# Designing a minibinder for a plant leucine-rich repeat protein

The starting design is a 71-residue minibinder modelled with two of its strands lying against the target, a leucine-rich repeat-containing N-terminal plant-type domain-containing protein from Malvales.

Target sequence: MNGEIVRALNSIFQQWDVQAVDSWNTTGDPCSGSALSQDDSVFEDPSNNPAIRCDCSFNASTVCHITRLRIEGLDKRGELPEELLDLPYLTFLKIDLNFFSGPLPAFIGNMSRLGLLSVAHNIFHGSIPQELGNLKELYLLSFGNNNFSGTLPPELGSLVKLQQM

Starting binder: ELNYDAMIYRKDGDTHLYIKLPDGTELFFNLTKPIDETVKVGKSKVAVYREDGKVHFIIELPDGTIKAFTL

The binder's first strand pairs backbone to backbone with the target: Ala6 with target Phe143 and Gly144, Ile8 with target Leu141, and Arg10 with target Tyr139. On the last strand, Thr70 hydrogen-bonds to target Gly150 and Leu152, flanked by the hydrophobic Phe69 and Leu71.

Every structure and binding outcome here is a prediction, with no experiment behind it. All mutations are in the binder, and each mutant is compared with the parent sequence, the best design up to that point.

## Asp2, Leu5 and Leu70

Problem: What happens with aspartate in place of Leu2, leucine in place of Asp5 and leucine in place of Thr70?

Solution: The result is a large predicted loss. Leucine cannot reproduce Asp5's hydrogen bond to target His121. Leu70 rests against target Thr151 but loses the backbone bonds to Gly150 and Leu152, so polar anchors disappear on both strands.

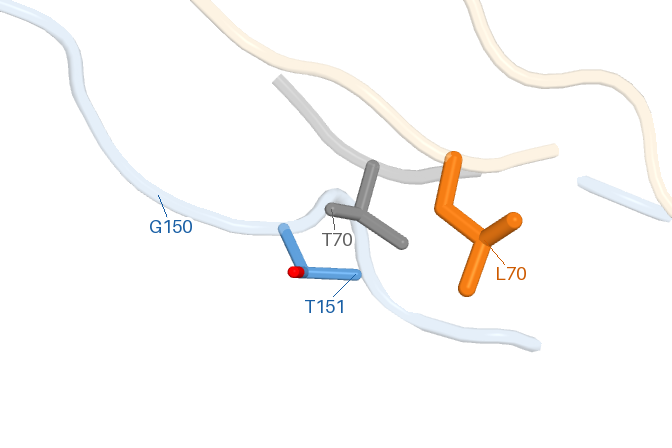
Leucine (orange) in place of Thr70 (gray), beside target Gly150 and Thr151 (blue). Dashes in these pictures mark polar contacts in a single prediction; the text goes by what most predictions agree on, which may be fewer bonds.

## Phe7, Tyr50 and Leu67

Problem: How does the binder take phenylalanine in place of Met7, tyrosine in place of Arg50 and leucine in place of Lys67?

Solution: They are predicted to destabilize the complex severely. Flexible Met7 lies against target Leu140 and Ser142, where a rigid ring may fit poorly, but the mutant's placement is too uncertain to tell.

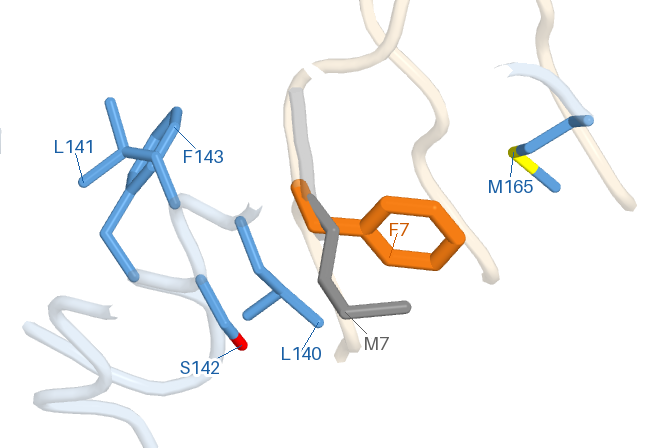
Phenylalanine in place of Met7, near target Leu140 and Ser142.

## Ile6 and Trp15

Problem: What comes of isoleucine in place of Ala6 and tryptophan in place of Thr15?

Solution: The pair brings a predicted gain and enters the parent sequence. Thr15 offered only a hydrogen bond to the backbone of target Leu156. Tryptophan spreads across target Tyr139, Leu156, Gly157 and Ser158, and bonds to the backbone of Glu155 and Ser158. Ile6 trades a backbone bond to target Gly144 for packing against it. Added buried surface plausibly helps, though the two contributions cannot be separated.

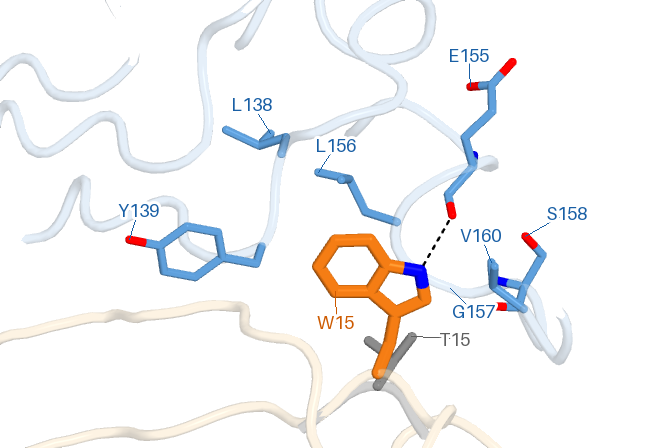
Tryptophan in place of Thr15, with target Tyr139 and Glu155 through Ser158.

## Asn6, Met8 and Ile71

Problem: What about asparagine in place of Ile6, methionine in place of Ile8 and isoleucine in place of Leu71?

Solution: A large predicted loss follows, with no reliable binding pose. Both parent isoleucines cover target Phe143, which polar asparagine probably suits less well.

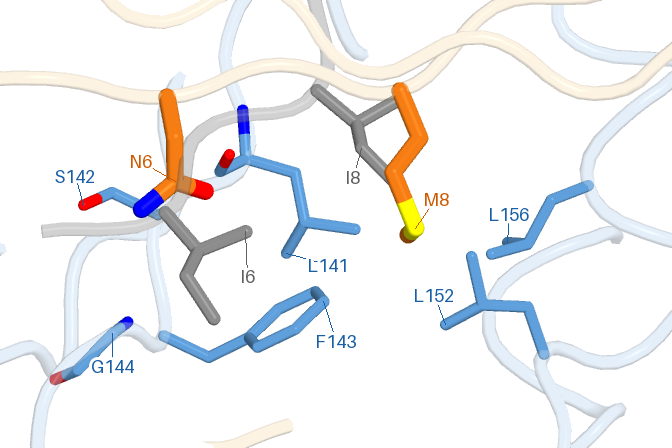
Asparagine in place of Ile6 and methionine in place of Ile8, around target Phe143.

## Leu68 and Tyr69

Problem: What do leucine in place of Ala68 and tyrosine in place of Phe69 do?

Solution: They are predicted to destabilize the complex greatly. Residues 68 and 70 both lose backbone bonds to target Gly150. Tyr69 keeps target Phe143 and Leu152 but leaves Phe148 and Ser149, suggesting that the added bulk shifts the strand.

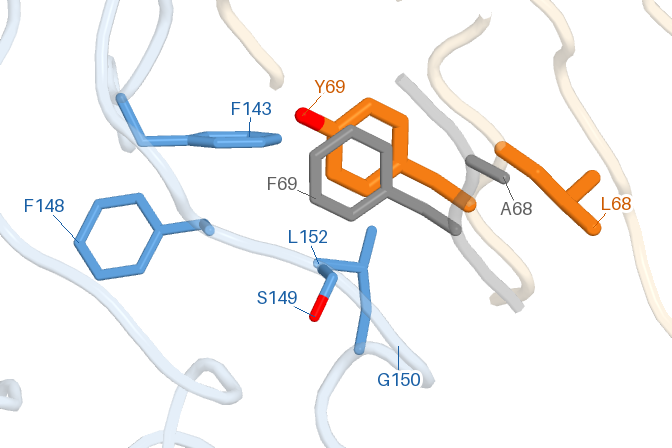
Leucine in place of Ala68 and tyrosine in place of Phe69, near target Phe143 and Gly150.

## His10 and Tyr12

Problem: How do histidine in place of Arg10 and tyrosine in place of Asp12 fare?

Solution: The predicted loss is large. His10 preserves the contacts with target Tyr139, and position 12 still makes no lasting contact. Elsewhere, Trp15 loses its bond to target Glu155 and Ala68 its bond to target Gly150, so the effect may be indirect.

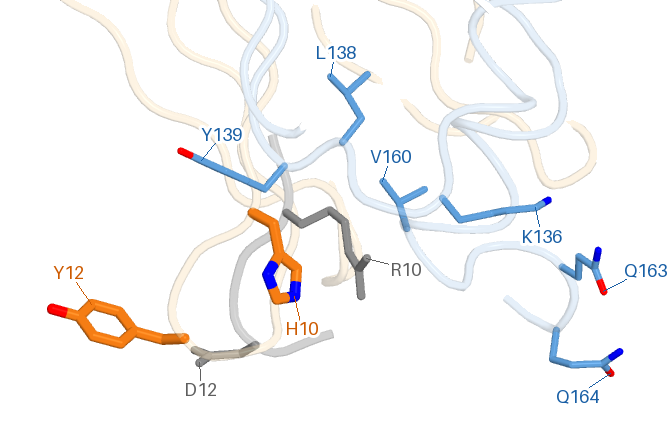
Histidine in place of Arg10 and tyrosine in place of Asp12, with target Tyr139 and Val160.

## Val6, Val9 and Asn12

Problem: What follows from valine in place of Ile6, valine in place of Tyr9 and asparagine in place of Asp12?

Solution: This mutant shows a steep predicted loss. The valines keep their predecessors' partners, but Ile8 shifts from target Phe143 to Leu152, and bonds from Tyr4 to target Asn146 and Trp15 to target Glu155 vanish. Smaller side chains may seat the strand less snugly.

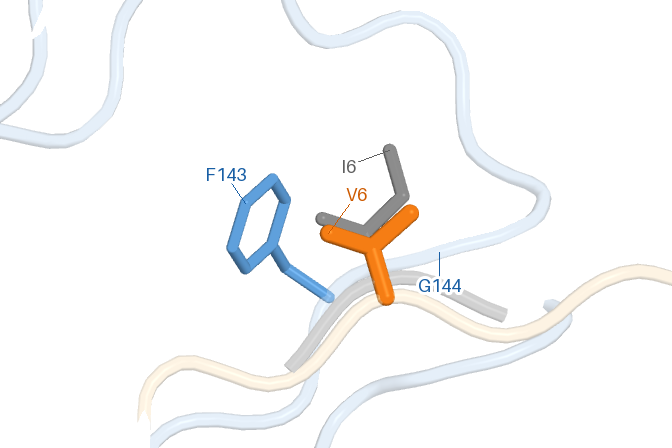
Valine in place of Ile6, beside target Phe143 and Gly144.

## Asp2, Ala6 and Ile15

Problem: What is the effect of aspartate in place of Leu2, alanine in place of Ile6 and isoleucine in place of Trp15?

Solution: The effect is a large predicted loss. Ala6 recovers its backbone bond to target Gly144, but Asp2 loses one to target Asn145. Ile15 reaches only target Val160, giving up tryptophan's broad coverage and hydrogen bonds.

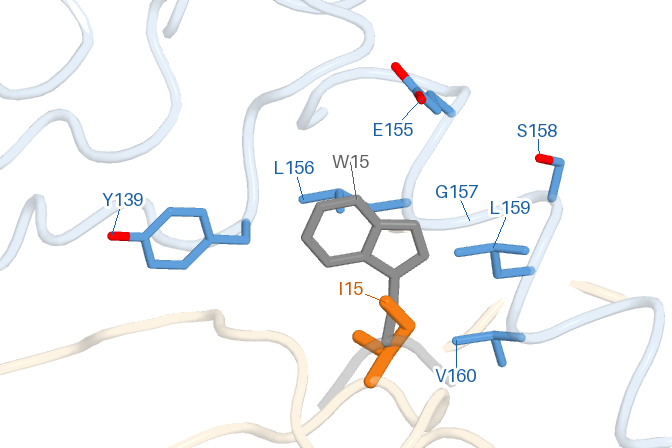
Isoleucine in place of Trp15, with target Tyr139, Gly157 and Val160.

## Ile5, Leu69 and Met71

Problem: What happens given isoleucine in place of Asp5, leucine in place of Phe69 and methionine in place of Leu71?

Solution: They are predicted to destabilize the complex sharply, and no dependable pose emerges. Isoleucine cannot hydrogen-bond to target His121, and the other mutations reshape the packing around target Leu152.

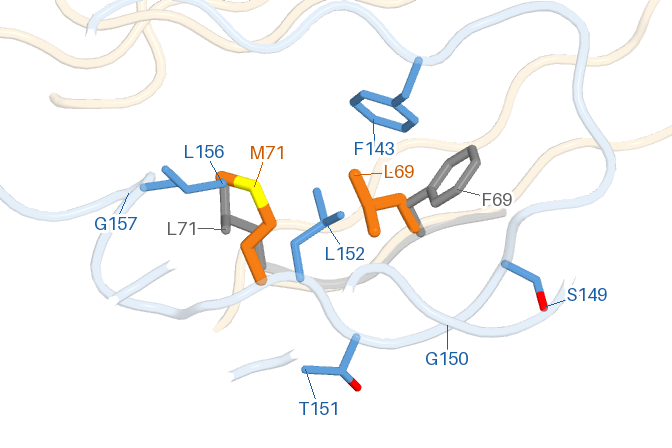
Leucine in place of Phe69 and methionine in place of Leu71, overlaid on the parent's pose near target Phe143 and Leu152.

## Arg4 and Val68

Problem: How does the complex respond to arginine in place of Tyr4 and valine in place of Ala68?

Solution: It suffers a large predicted loss, leaving the pose unresolved. Tyr4 normally covers target Gly144 and Asn145 and bonds to the backbone of Asn145 and Asn146. Arginine may not reproduce that fit, and valine may crowd target Gly150.

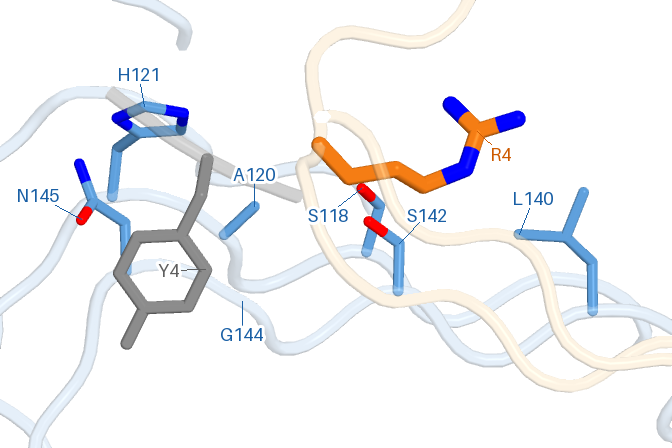
Arginine in place of Tyr4, overlaid on the parent's pose near target Gly144 and Asn145.

## Ala6, Val15 and Ser32

Problem: What results from alanine in place of Ile6, valine in place of Trp15 and serine in place of Thr32?

Solution: The result is a predicted loss. Val15 contacts only target Gly157, and Ser32 gives up target Leu159. Ala6's restored bond to target Gly144 apparently cannot compensate.

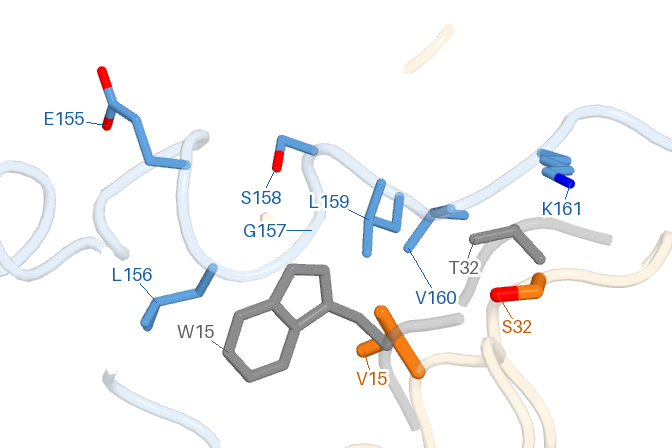
Valine in place of Trp15 and serine in place of Thr32, near target Gly157 and Leu159.

## Pro6, Arg9 and His69

Problem: What about proline in place of Ile6, arginine in place of Tyr9 and histidine in place of Phe69?

Solution: The predicted loss is severe, and the binder finds no convincing position. Proline lacks the backbone NH used in strand pairing, while histidine brings polarity toward target Phe143. Either could contribute.

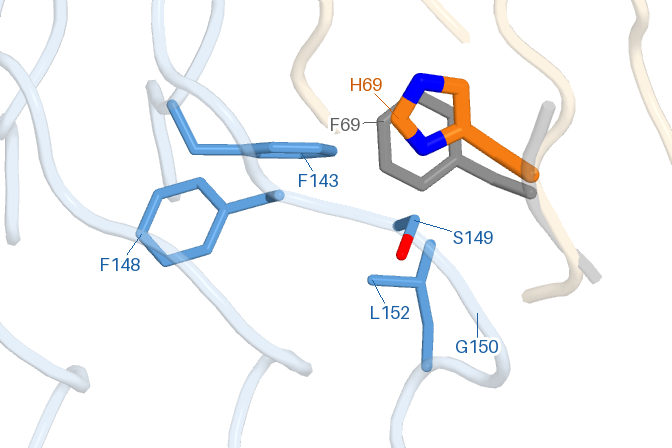
Histidine in place of Phe69, overlaid on the parent's pose near target Phe143 and Phe148.

## Thr13 and Val69

Problem: What do threonine in place of Gly13 and valine in place of Phe69 bring?

Solution: They bring a large predicted loss, with an uncertain pose. Valine is probably too short to span target Phe143, Phe148 and Leu152, and replacing glycine may strain the binder's loop.

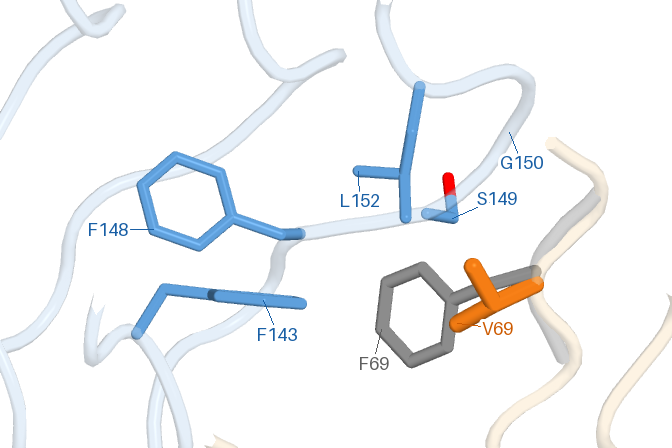
Valine in place of Phe69, overlaid on the parent's pose near target Phe143 and Leu152.

## Thr10, Arg15 and Tyr69

Problem: How do threonine in place of Arg10, arginine in place of Trp15 and tyrosine in place of Phe69 perform?

Solution: They are predicted to destabilize the complex heavily. Thr10 gains a bond to target Leu159 but stops packing against Tyr139. Arg15 retains only target Gly157, and Tyr69 again leaves target Phe148 and Ser149.

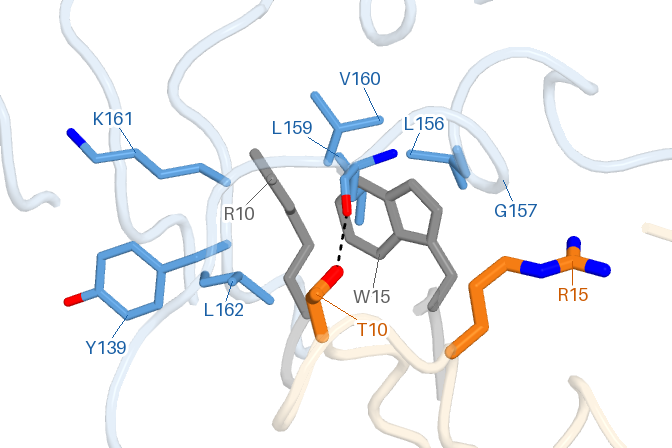
Threonine in place of Arg10 and arginine in place of Trp15, near target Tyr139 and Gly157.

## Ile10, Met14 and Tyr29

Problem: What comes of isoleucine in place of Arg10, methionine in place of Asp14 and tyrosine in place of Phe29?

Solution: These are predicted to stabilize the complex and join the parent sequence. Ile10 keeps both its backbone bond and its packing with target Tyr139, and adds Val160, which Trp15 now also reaches. Met14 settles against target Leu159, which aspartate only grazed. Position 29 stays off the interface. Exchanging charges for nonpolar side chains likely suits this hydrophobic patch.

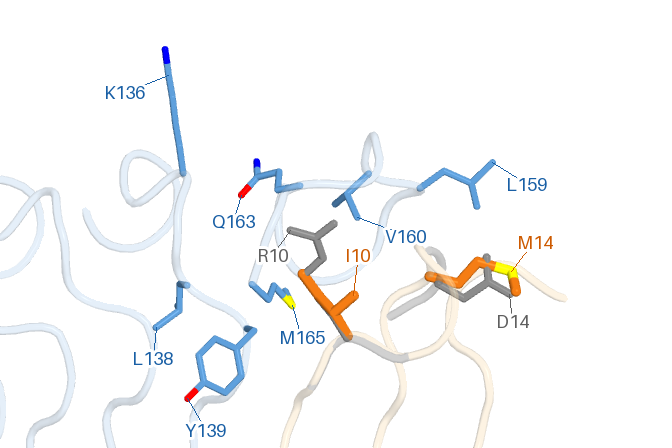
Isoleucine in place of Arg10 and methionine in place of Asp14, with target Tyr139, Leu159 and Val160.

## Asp1, Asn2 and Ser32

Problem: What follows from aspartate in place of Glu1, asparagine in place of Leu2 and serine in place of Thr32?

Solution: A predicted gain follows, and all three carry forward. Asn2 loses a backbone bond to target Asn145, Ser32 loosens from target Leu159, and Asp5 switches its hydrogen bonding from target Ser142 and Gly144 to His121. These contacts do not readily explain the improvement.

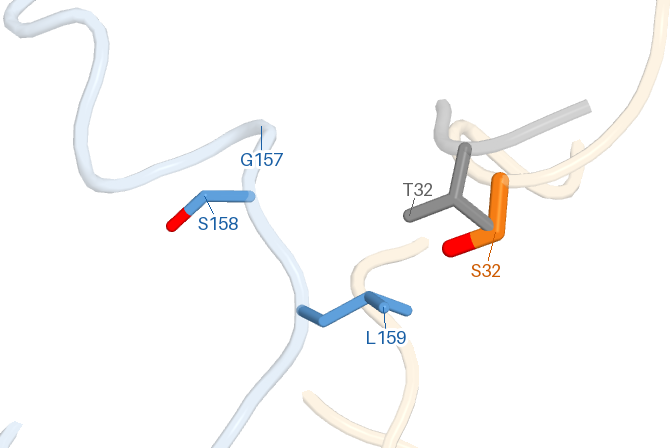
Serine in place of Thr32, near target Leu159.

## Lys5, Ile9 and Tyr71

Problem: What happens with lysine in place of Asp5, isoleucine in place of Tyr9 and tyrosine in place of Leu71?

Solution: The mutant takes a large predicted loss and has no trustworthy pose. Lysine reverses the charge facing target His121, and tyrosine may be too bulky for the site between target Leu152 and Leu156.

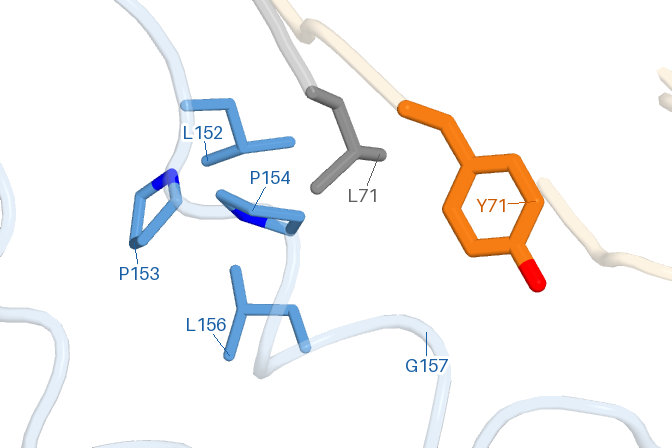
Tyrosine in place of Leu71, near target Leu152, Leu156 and Gly157.

## Phe8, Arg9 and Leu15

Problem: How do phenylalanine in place of Ile8, arginine in place of Tyr9 and leucine in place of Trp15 fare?

Solution: They are predicted to destabilize the complex greatly. Phe8 adds contact with target Leu152 and Arg9 keeps target Leu140, but Leu15 merely brushes target Leu156 and Gly157. Ile10 also loses target Val160, suggesting that the surrounding cluster loosens.

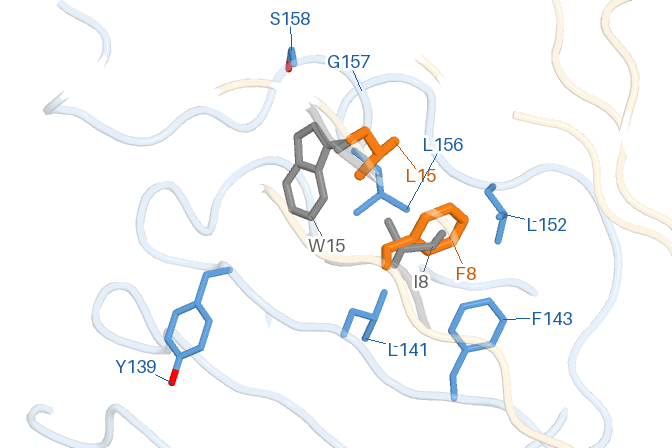
Phenylalanine in place of Ile8 and leucine in place of Trp15, with target Tyr139, Phe143 and Leu156.

## What this target wants

The best design carries Asp1, Asn2, Ile6, Ile10, Met14, Trp15, Tyr29 and Ser32. It shows a large predicted gain over the start, with a confidently modelled interface.

Final binder: DNNYDIMIYIKDGMWHLYIKLPDGTELFYNLSKPIDETVKVGKSKVAVYREDGKVHFIIELPDGTIKAFTL

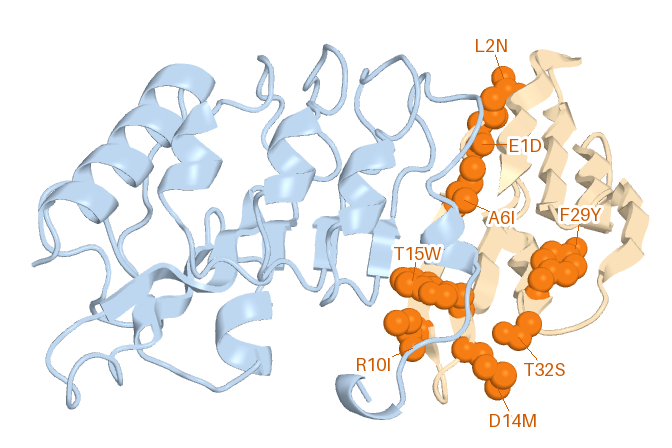
The final complex, with the target pale blue, the binder pale orange and the changed side chains as orange spheres.

The predictions favor two backbone-paired strands: binder positions 6, 8 and 10 against target Phe143, Leu141 and Tyr139, and positions 68 and 70 against target Gly150 and Leu152. Nonpolar side chains fill in around them, with isoleucines at 6, 8 and 10, Met7 and Tyr9 over target Leu140, Phe69 against target Phe143 and Phe148, and Leu71 against target Leu152 and Leu156.

They also favor tryptophan at 15, whose broad ring and hydrogen bonding no alternative matches, and polar contacts from Asn3, Tyr4 and Asp5 to target Asn145, Asn146 and His121.

The computed results argue against replacing Asp5, Trp15, Phe69 or Leu71, enlarging Ala68, or putting proline in a paired strand. Because every mutant combines mutations, these preferences remain inferences about individual positions.